# Side-chain edits in a minibinder against a *Tigriopus californicus* hexosyltransferase

An exposed β-strand flanked by an acidic loop and helices poses a mixed chemical problem: a binder must satisfy backbone hydrogen bonds, cover nonpolar side chains and accommodate nearby charges. Here that site belongs to a hexosyltransferase from *Tigriopus californicus*, possibly a single domain of it, and the binder has 66 residues. All structures and binding outcomes below are computed predictions, and none has been measured.

Target sequence: MEWTLRNCSHIKWILKADDDVMINPYSFHKFLQRRKRRDTSIHGLIIKNGTVRRDLDDKWYTTELEFSEPNYPSYCQGTTYLLSARTIRRLLEVQRQDPKPPFVWEDIYFTGILAKQAHVKLSGMNSMIRLDYHPPIRKGWYFVGTHNLSQANLKNGSQIIWNSMRNYTSLPTI

Starting binder: MPRPESGTRIVIVYDTGDDDDDAEEYAIIVNGKVVISQRIVDPDDLDEFFERWQRWFDEYIEARNR

This is the structural model for those sequences.
Amino acid sequence: MEWTLRNCSHIKWILKADDDVMINPYSFHKFLQRRKRRDTSIHGLIIKNGTVRRDLDDKWYTTELEFSEPNYPSYCQGTTYLLSARTIRRLLEVQRQDPKPPFVWEDIYFTGILAKQAHVKLSGMNSMIRLDYHPPIRKGWYFVGTHNLSQANLKNGSQIIWNSMRNYTSLPTI
Amino acid sequence: MPRPESGTRIVIVYDTGDDDDDAEEYAIIVNGKVVISQRIVDPDDLDEFFERWQRWFDEYIEARNR
């Protein structure tokens, strides 16, 4: 978000996540330590050839005026994605120069349409992201979406996930 | 008509600095407000960050439930 960049001039990486995404800080920290300084990719769960939804009953209904092609460009699924502050500034500059209003779906717009216009590459994190949680939690996952946990079981399900994250990534090696 | 709420955005900020700043820092920002800020110098700091993040998340989810 733009206000974040205003307050922290030294920010290197920004992870966007929905507020129901659990993140394993140990795995995430290790991932960040391995990033090259010139990495300008958007990292996330890449959706390729997403079909534009044309039925009025579809939650994601999109008119031909809003997007004329039958398929979206590749984009990062909106639950979570990672990018550098430099990449955000580049995306915002390209957006400022474009007279068209932003596209209705935030993830498709920022990580797909705008990223393509700005020549920003996408990098897949599919082995580290779980959108549809069902036990067991696997070693190396740095975040798990909780949107598939029932509302009645969020407390129990989240505790299982937190415990698994501690078991797989927090133990010292001796 | 209210705009569909784009889910509350959680931004995790990671700053490694250049070569002249060895300290790493995480900040968790929710709706433009810093709710956690944690400097990471040794492994205990990362453990502390995990504990603070887990506590904040569980309390947040419980409060968000309608």

In the starting model, the binder's first strand pairs with the target strand around Trp13–Ala17. The binder's helix lies across target Asp19–Met22, Pro25, Tyr26 and Trp162. Each candidate carries edits to the parent sequence, meaning the best binder so far, and is compared with it.

## 1. I12V + Q54A

Binder Ile12 pairs with and packs against target Leu15, while helical Gln54 touches target Trp162 and hydrogen-bonds to Arg166. With both edits in place, the binder is predicted to match the parent sequence, which is retained. Valine keeps the Leu15 contacts and alanine still reaches Trp162, suggesting that the lost Arg166 bond is dispensable.

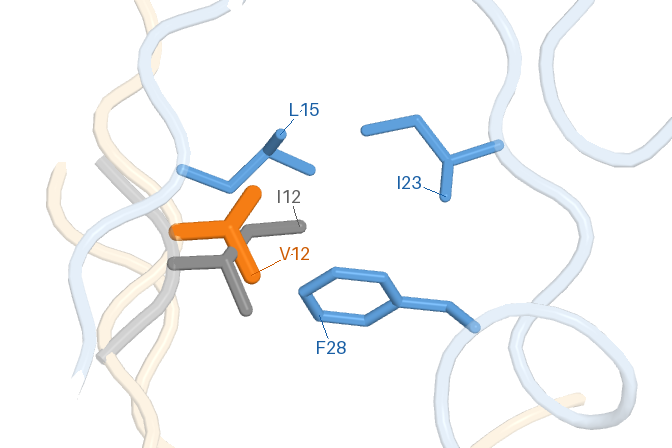
I12V beside target Leu15, Ile23 and Phe28, with the old side chain gray, the new one orange and target residues blue. Only one of the repeated predictions is pictured each time, with dashes for its possible hydrogen bonds; only those that persist from model to model count as bonds in the text.

## 2. Y14L + D47Y + F50L

Binder Tyr14 pairs with the target strand and contacts Trp13 and Leu32. On the binder helix, Asp47 hydrogen-bonds to target Tyr26, and Phe50 lies against target Pro25, Tyr26, Trp162 and Arg166. The edits seem to hurt predicted binding and are dropped. Leu14 keeps the pairing but trades Trp13 packing for Phe28, Tyr47 retains only a backbone-mediated bond, and Leu50 misses Arg166. Reduced aromatic coverage may be responsible.

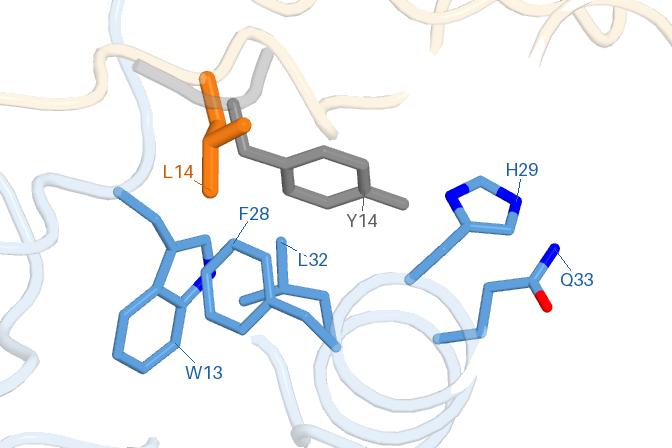
Y14L with target Trp13, Phe28, His29 and Leu32.

## 3. D47V + Y60R

Binder Asp47 engages target Tyr26, and Tyr60, further along the helix, packs against and hydrogen-bonds to target Asp19. Modelled target engagement is reduced, so the parent sequence stands. Arg60 forms a salt bridge with Asp19, but Val47 makes no lasting contact, and the binder shifts, detaching its Thr8 from Asp19. The new charge pair apparently cannot offset these losses.

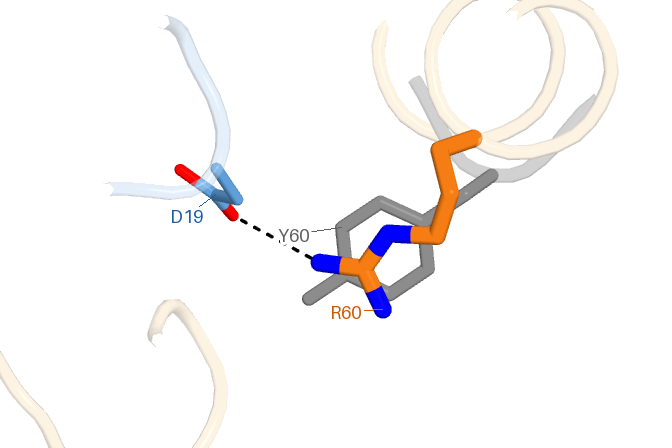
Y60R with target Asp19.

## 4. V13A + I40L

Binder Val13, in the first strand, touches target Ile11, while Ile40, in the third, only grazes target His29. Predicted affinity is essentially unchanged, and neither edit is kept. Ala13 merely brushes target Trp13, and Leu40 remains marginal. Both side chains probably contribute little.

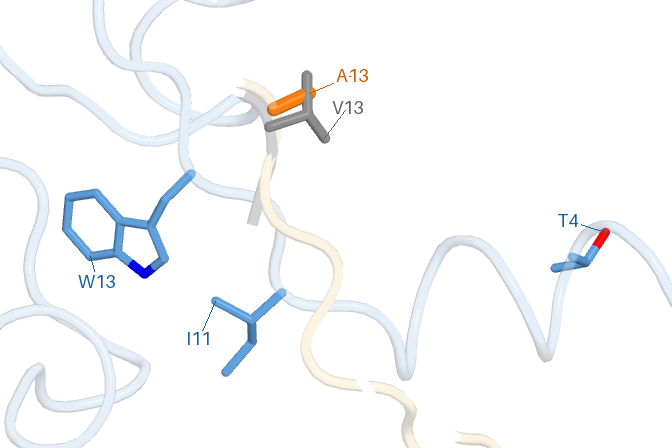
V13A with target Thr4, Ile11 and Trp13.

## 5. D47Q + Q54R + I61E

Along the binder helix, Asp47 meets target Tyr26, Gln54 meets Trp162 and Arg166, and Ile61 packs against Asp20 and Leu154. With these edits, computed binding weakens, and the parent sequence stays. Gln47 preserves a hydrogen bond, but Arg54 contacts only Trp162, Glu61 scarcely reaches the target, and the binder shifts. Repulsion between Glu61 and target Asp19 and Asp20 is one plausible cause.

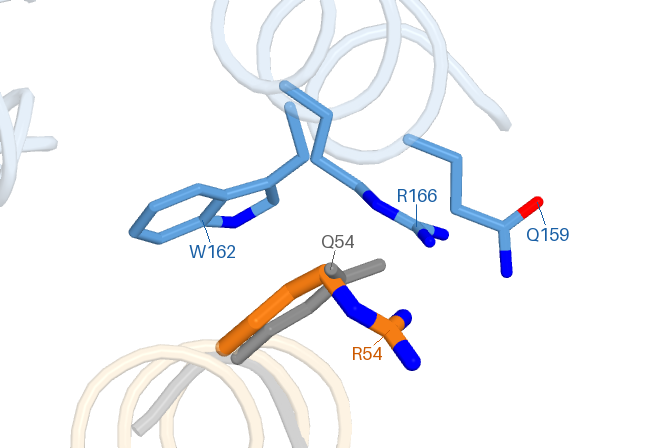
Q54R with target Gln159, Trp162 and Arg166.

## 6. L46K + F49I

Early in the binder helix, Leu46 rests on target Tyr26 and His29, and Phe49 on Pro25. This candidate is predicted to underperform the parent sequence and is set aside. Lys46 hydrogen-bonds to His29 but leaves target Tyr26, while Ile49 loses steady contact. The binder's own Tyr26 also loses packing on target His29 and Leu32. A polar bond seems a poor substitute for this nonpolar cover.

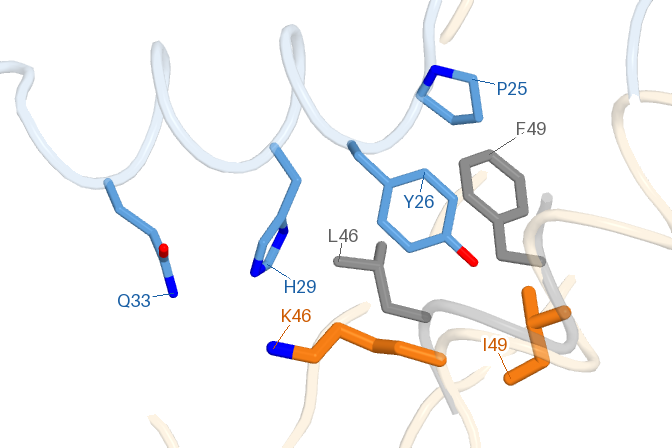
L46K + F49I with target Pro25, Tyr26 and His29.

## 7. E24R + F57L

Binder Glu24, in the second strand, skims target His29 and Gln33. Helical Phe57 spans target Asp20, Val21, Met22 and Trp162. The edits seem to hurt predicted binding severely and are discarded. Arg24 finds no stable partner, Leu57 hardly reaches Met22, and the binder shifts. Losing the broad phenyl ring is the likelier cause, although it is not tested alone.

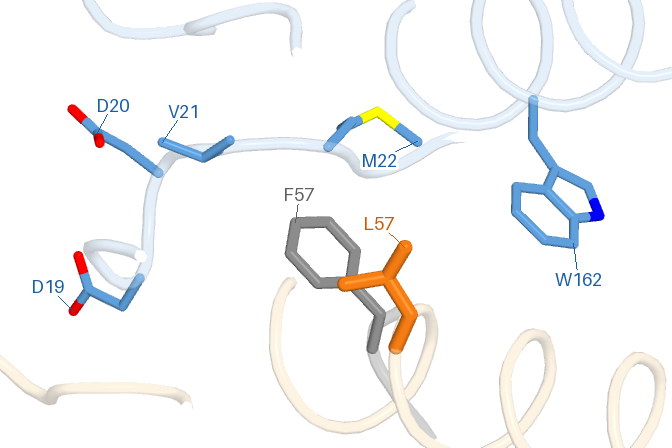
F57L with target Asp20, Val21, Met22 and Trp162.

## 8. Q54K + I61Q

Binder Gln54 contacts target Trp162 and Arg166, and Ile61 lies against target Asp20 and Leu154. Predicted engagement improves, making this the new parent sequence. Lys54 stays on Trp162 and hydrogen-bonds to Gln159, while Gln61 bonds to the backbone of Asp19. A neutral hydrogen-bond donor may suit the acidic loop better than isoleucine or glutamate, but either edit could account for the gain.

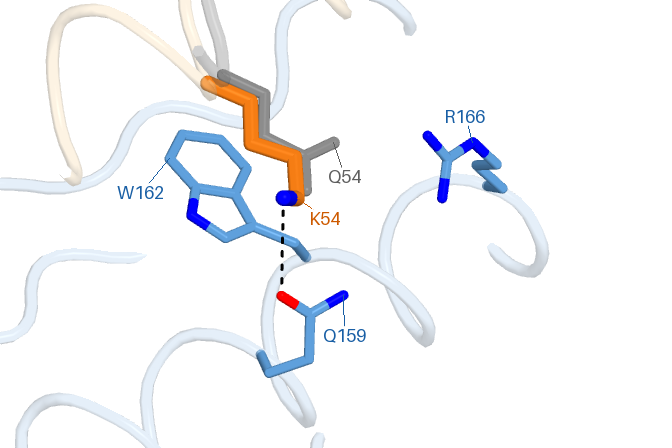
Q54K with target Gln159, Trp162 and Arg166.

## 9. D15E + W53Y

Binder Asp15 touches target His10 at the end of the paired strand, and helical Trp53 covers target Ile23 and Pro25. Expected affinity stays about level, and the parent sequence is kept. Glu15 hydrogen-bonds to His10. Tyr53 preserves the packing, reaches Trp162 and bonds to the Ile23 backbone. Binder Leu46 and Asp47 lose contacts with target Tyr26, so gains and losses may cancel.

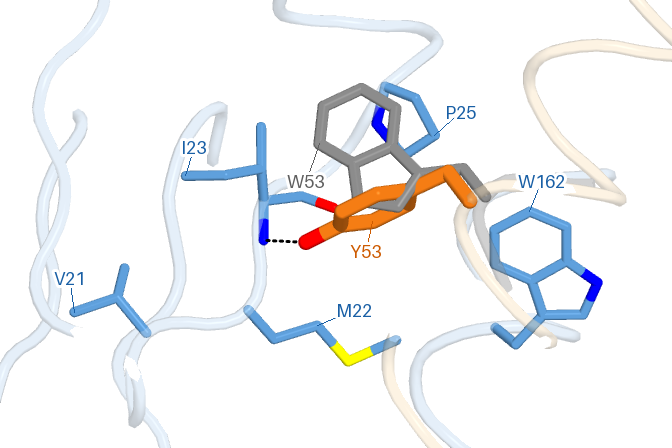
W53Y with target Ile23, Pro25 and Trp162.

## 10. V34Q + K54E

Binder Val34, in the third strand, has no regular target partner, whereas Lys54 contacts target Gln159 and Trp162. With this pair, modelled binding weakens, and the edits are dropped. Gln34 stays clear of the target. Glu54 forms a salt bridge with Arg166, but binder Glu51 loses its own and the binder shifts. The bridge may simply be relocated, at the expense of the Gln159 bond.

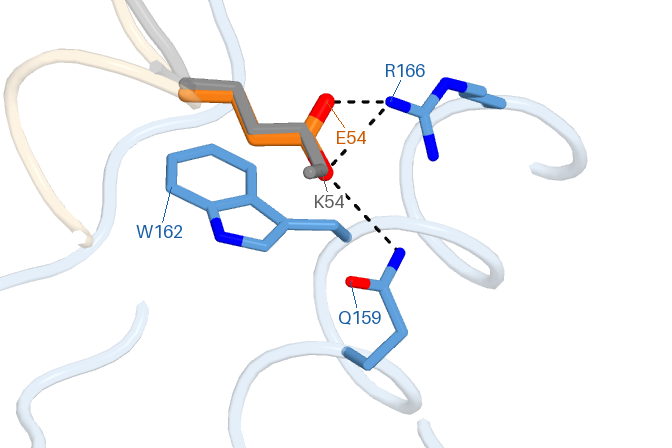
K54E with target Gln159, Trp162 and Arg166.

## 11. T8I + L46Y

Binder Thr8, just before the first strand, packs on target Asp19 and pairs with its backbone. Leu46 contacts target Tyr26 and His29. The candidate is predicted to fall short of the parent sequence and is not kept. Ile8 moves to target Lys16, Tyr46 retains only His29, and binder Ile10 loses its backbone bond to Ala17 as the binder shifts. Fraying of the strand pairing is a likely contributor.

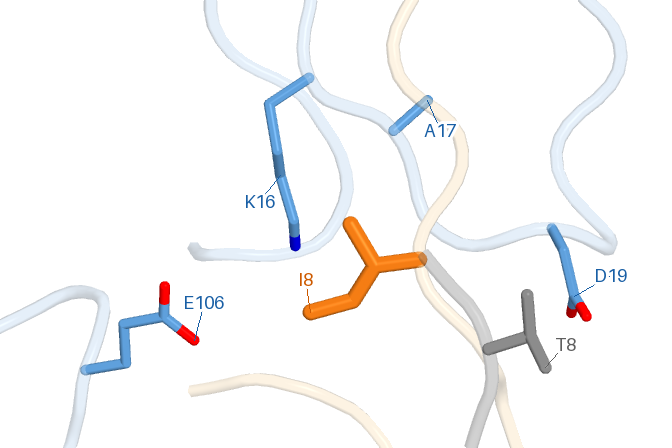
T8I with target Lys16, Ala17 and Asp19.

## 12. T8N + E25K

Binder Thr8 sits against target Asp19, while Glu25, in the second strand, makes no persistent target contact. The edits seem to help predicted binding, and this candidate becomes the parent sequence. Asn8 keeps the Asp19 contacts and adds a further backbone-mediated bond, perhaps securing the end of the pairing. Lys25 remains off the interface, though an indirect effect is possible. The gain comes despite binder Lys54 losing its Gln159 bond.

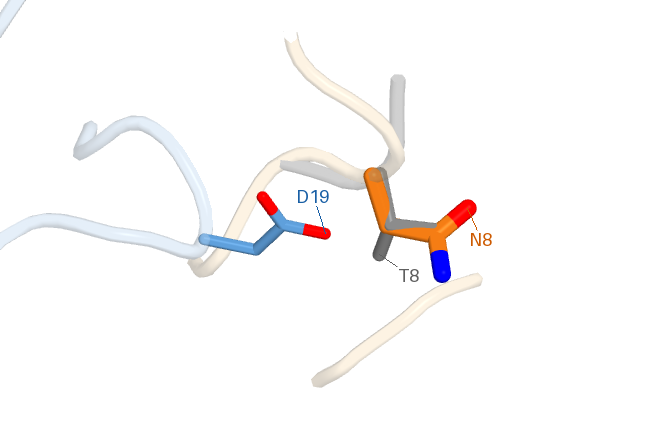
T8N with target Asp19.

## 13. P2L + S6P + Y14R

In the binder's N-terminal loop, Pro2 contacts target Trp60, Trp105 and Asp107, and Ser6 grazes Asp18. Binder Tyr14 packs on target Trp13 and Leu32. Computed engagement is reduced, leaving the parent sequence in place. Leu2 and Pro6 make no sustained contacts, and the binder shifts. Arg14 keeps the pairing and bonds to the Leu32 backbone but no longer packs on Trp13. Either the released loop or the missing ring could explain the decline.

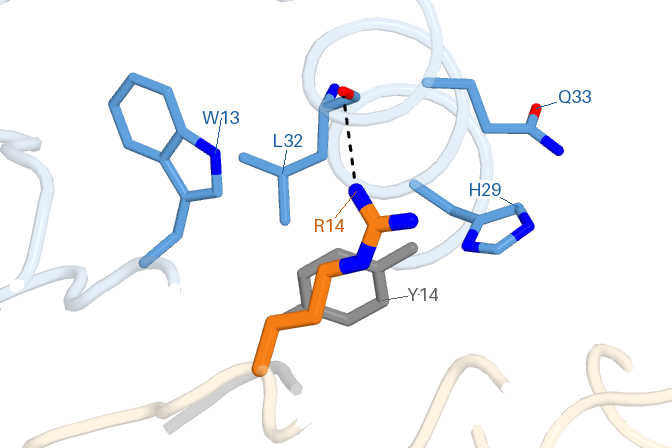
Y14R with target Trp13, His29 and Leu32.

## 14. D15N + Y26M

Binder Asp15 hydrogen-bonds to target His10. Binder Tyr26, in the second strand, packs on target Phe28, His29 and Leu32 and hydrogen-bonds to His29. Predicted affinity weakens, and neither edit is carried forward. Asn15 loses the His10 bond, while Met26 gives up both Leu32 and the His29 bond. Tyrosine's combination of ring and hydroxyl probably suits this partly polar helix face, although the Asp15 change may also matter.

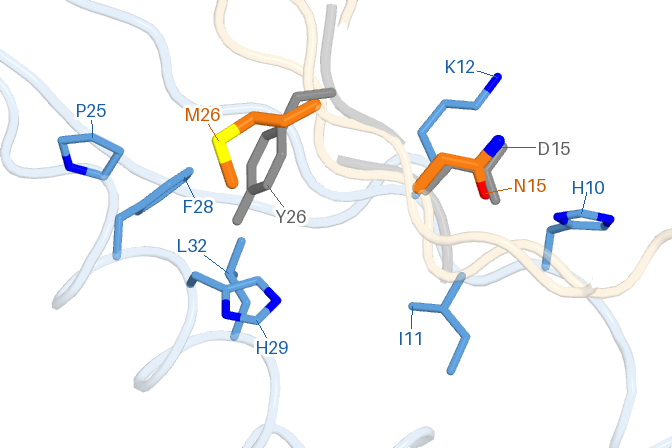
Y26M + D15N with target His10, Phe28, His29 and Leu32.

## 15. R3F + E5N + I10V

In the binder's N-terminal loop, Arg3 forms salt bridges with target Asp18 and Asp20 and bonds to His147, while Glu5 has no steady partner. Binder Ile10 pairs with target Ala17 and touches Asp19. With these edits, predicted binding improves, and the candidate becomes the parent sequence. Phe3 packs on His147, Asn5 stays free, and Val10 keeps the contacts of isoleucine. The contacts do not explain the gain, since the salt bridges disappear.

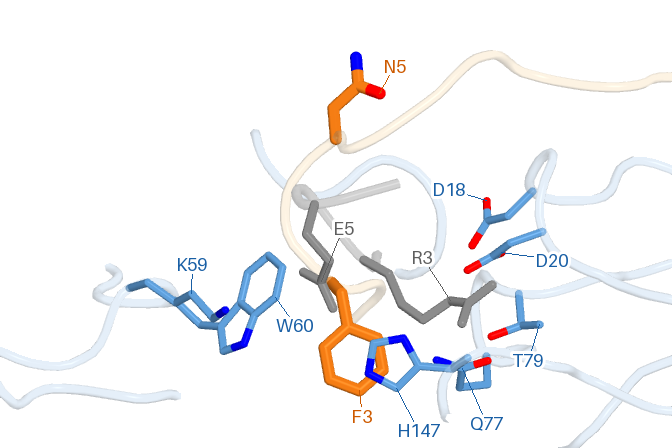
R3F + E5N with target Asp18, Asp20 and His147.

## 16. E24Y + F57L

Binder Glu24 lightly touches target Gln33, and Phe57 covers target Asp20, Val21 and Met22. The edited binder is predicted to fall far below the parent sequence, which is retained. Tyr24 packs against and bonds to target His29, but Leu57 holds only Met22. F57L thus accompanies a large loss alongside different edits at position 24, which points to the phenyl ring without isolating it.

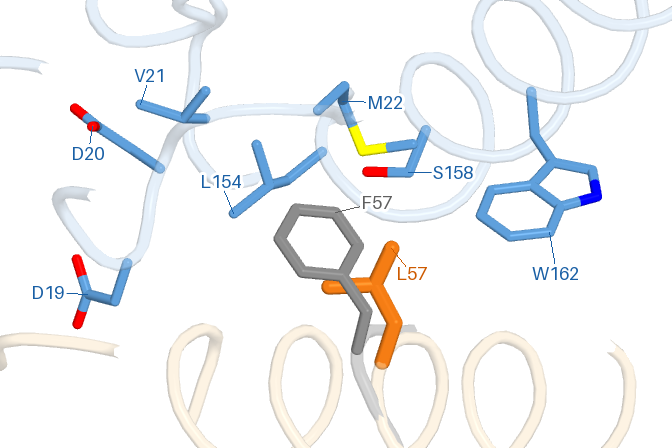
F57L with target Asp20, Val21 and Met22.

## 17. P2K + Y60D

Binder Pro2 now only skirts target Trp60, Gln77, Gly78 and Asp107, while Tyr60 packs against and bonds to target Asp19. The edits seem to hurt modelled binding and are dropped. Lys2 gains a salt bridge to target Asp18 and backbone bonds with Glu106 and Asp107, but approaches the like-charged Lys16. Asp60 puts a carboxylate beside Asp19. These repulsions plausibly outweigh the added bonds.

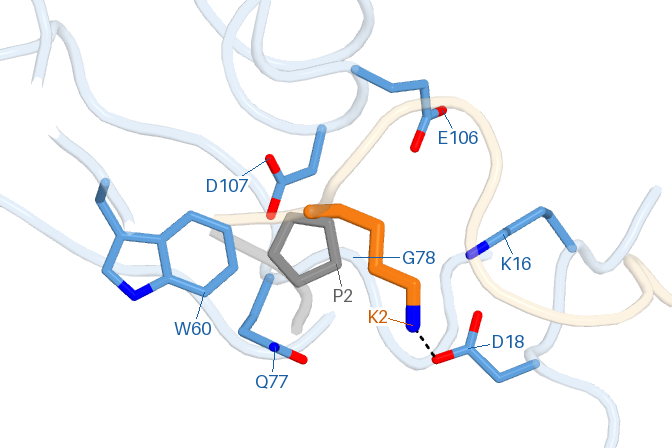
P2K with target Lys16, Asp18, Glu106 and Asp107.

## Final design

The best design is candidate 15, carrying R3F + E5N + T8N + I10V + E25K + Q54K + I61Q. It is predicted to bind far better than the starting binder, with a confidently modelled interface.

Final binder: MPFPNSGNRVVIVYDTGDDDDDAEKYAIIVNGKVVISQRIVDPDDLDEFFERWKRWFDEYQEARNR

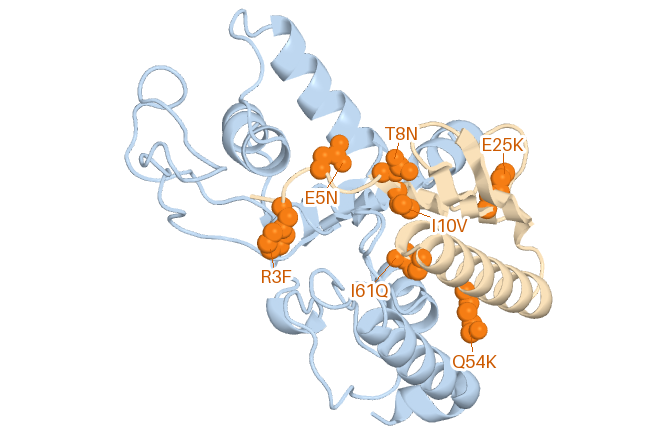
The final complex, with the target pale blue, the binder pale orange and side chains that differ from the start as orange spheres.

## What the predictions favor

The predictions favor unbroken backbone pairing from binder positions 8, 10, 12 and 14 to target Asp19, Ala17, Leu15 and Trp13. Either valine or isoleucine fits at positions 10 and 12, and a small polar residue such as asparagine suits position 8.

Aromatic side chains appear to carry much of the remaining interface, although every edit was made in combination. The strongest case is binder Phe57 over target Asp20–Met22. Binder Tyr14, Tyr26 and Phe50, together with Leu46, cover the target helix from Pro25 to Leu32, and position 53 accepts tryptophan or tyrosine.

Beside target Asp19, the models favor neutral hydrogen-bond donors, namely binder Asn8, Tyr60 and Gln61. Binder position 54 reaches target Trp162 with varied side chains and is lysine in the best design. The changes to avoid are shrinking Phe57, placing carboxylates at positions 60 or 61, and giving up packing or strand pairing for an extra salt bridge.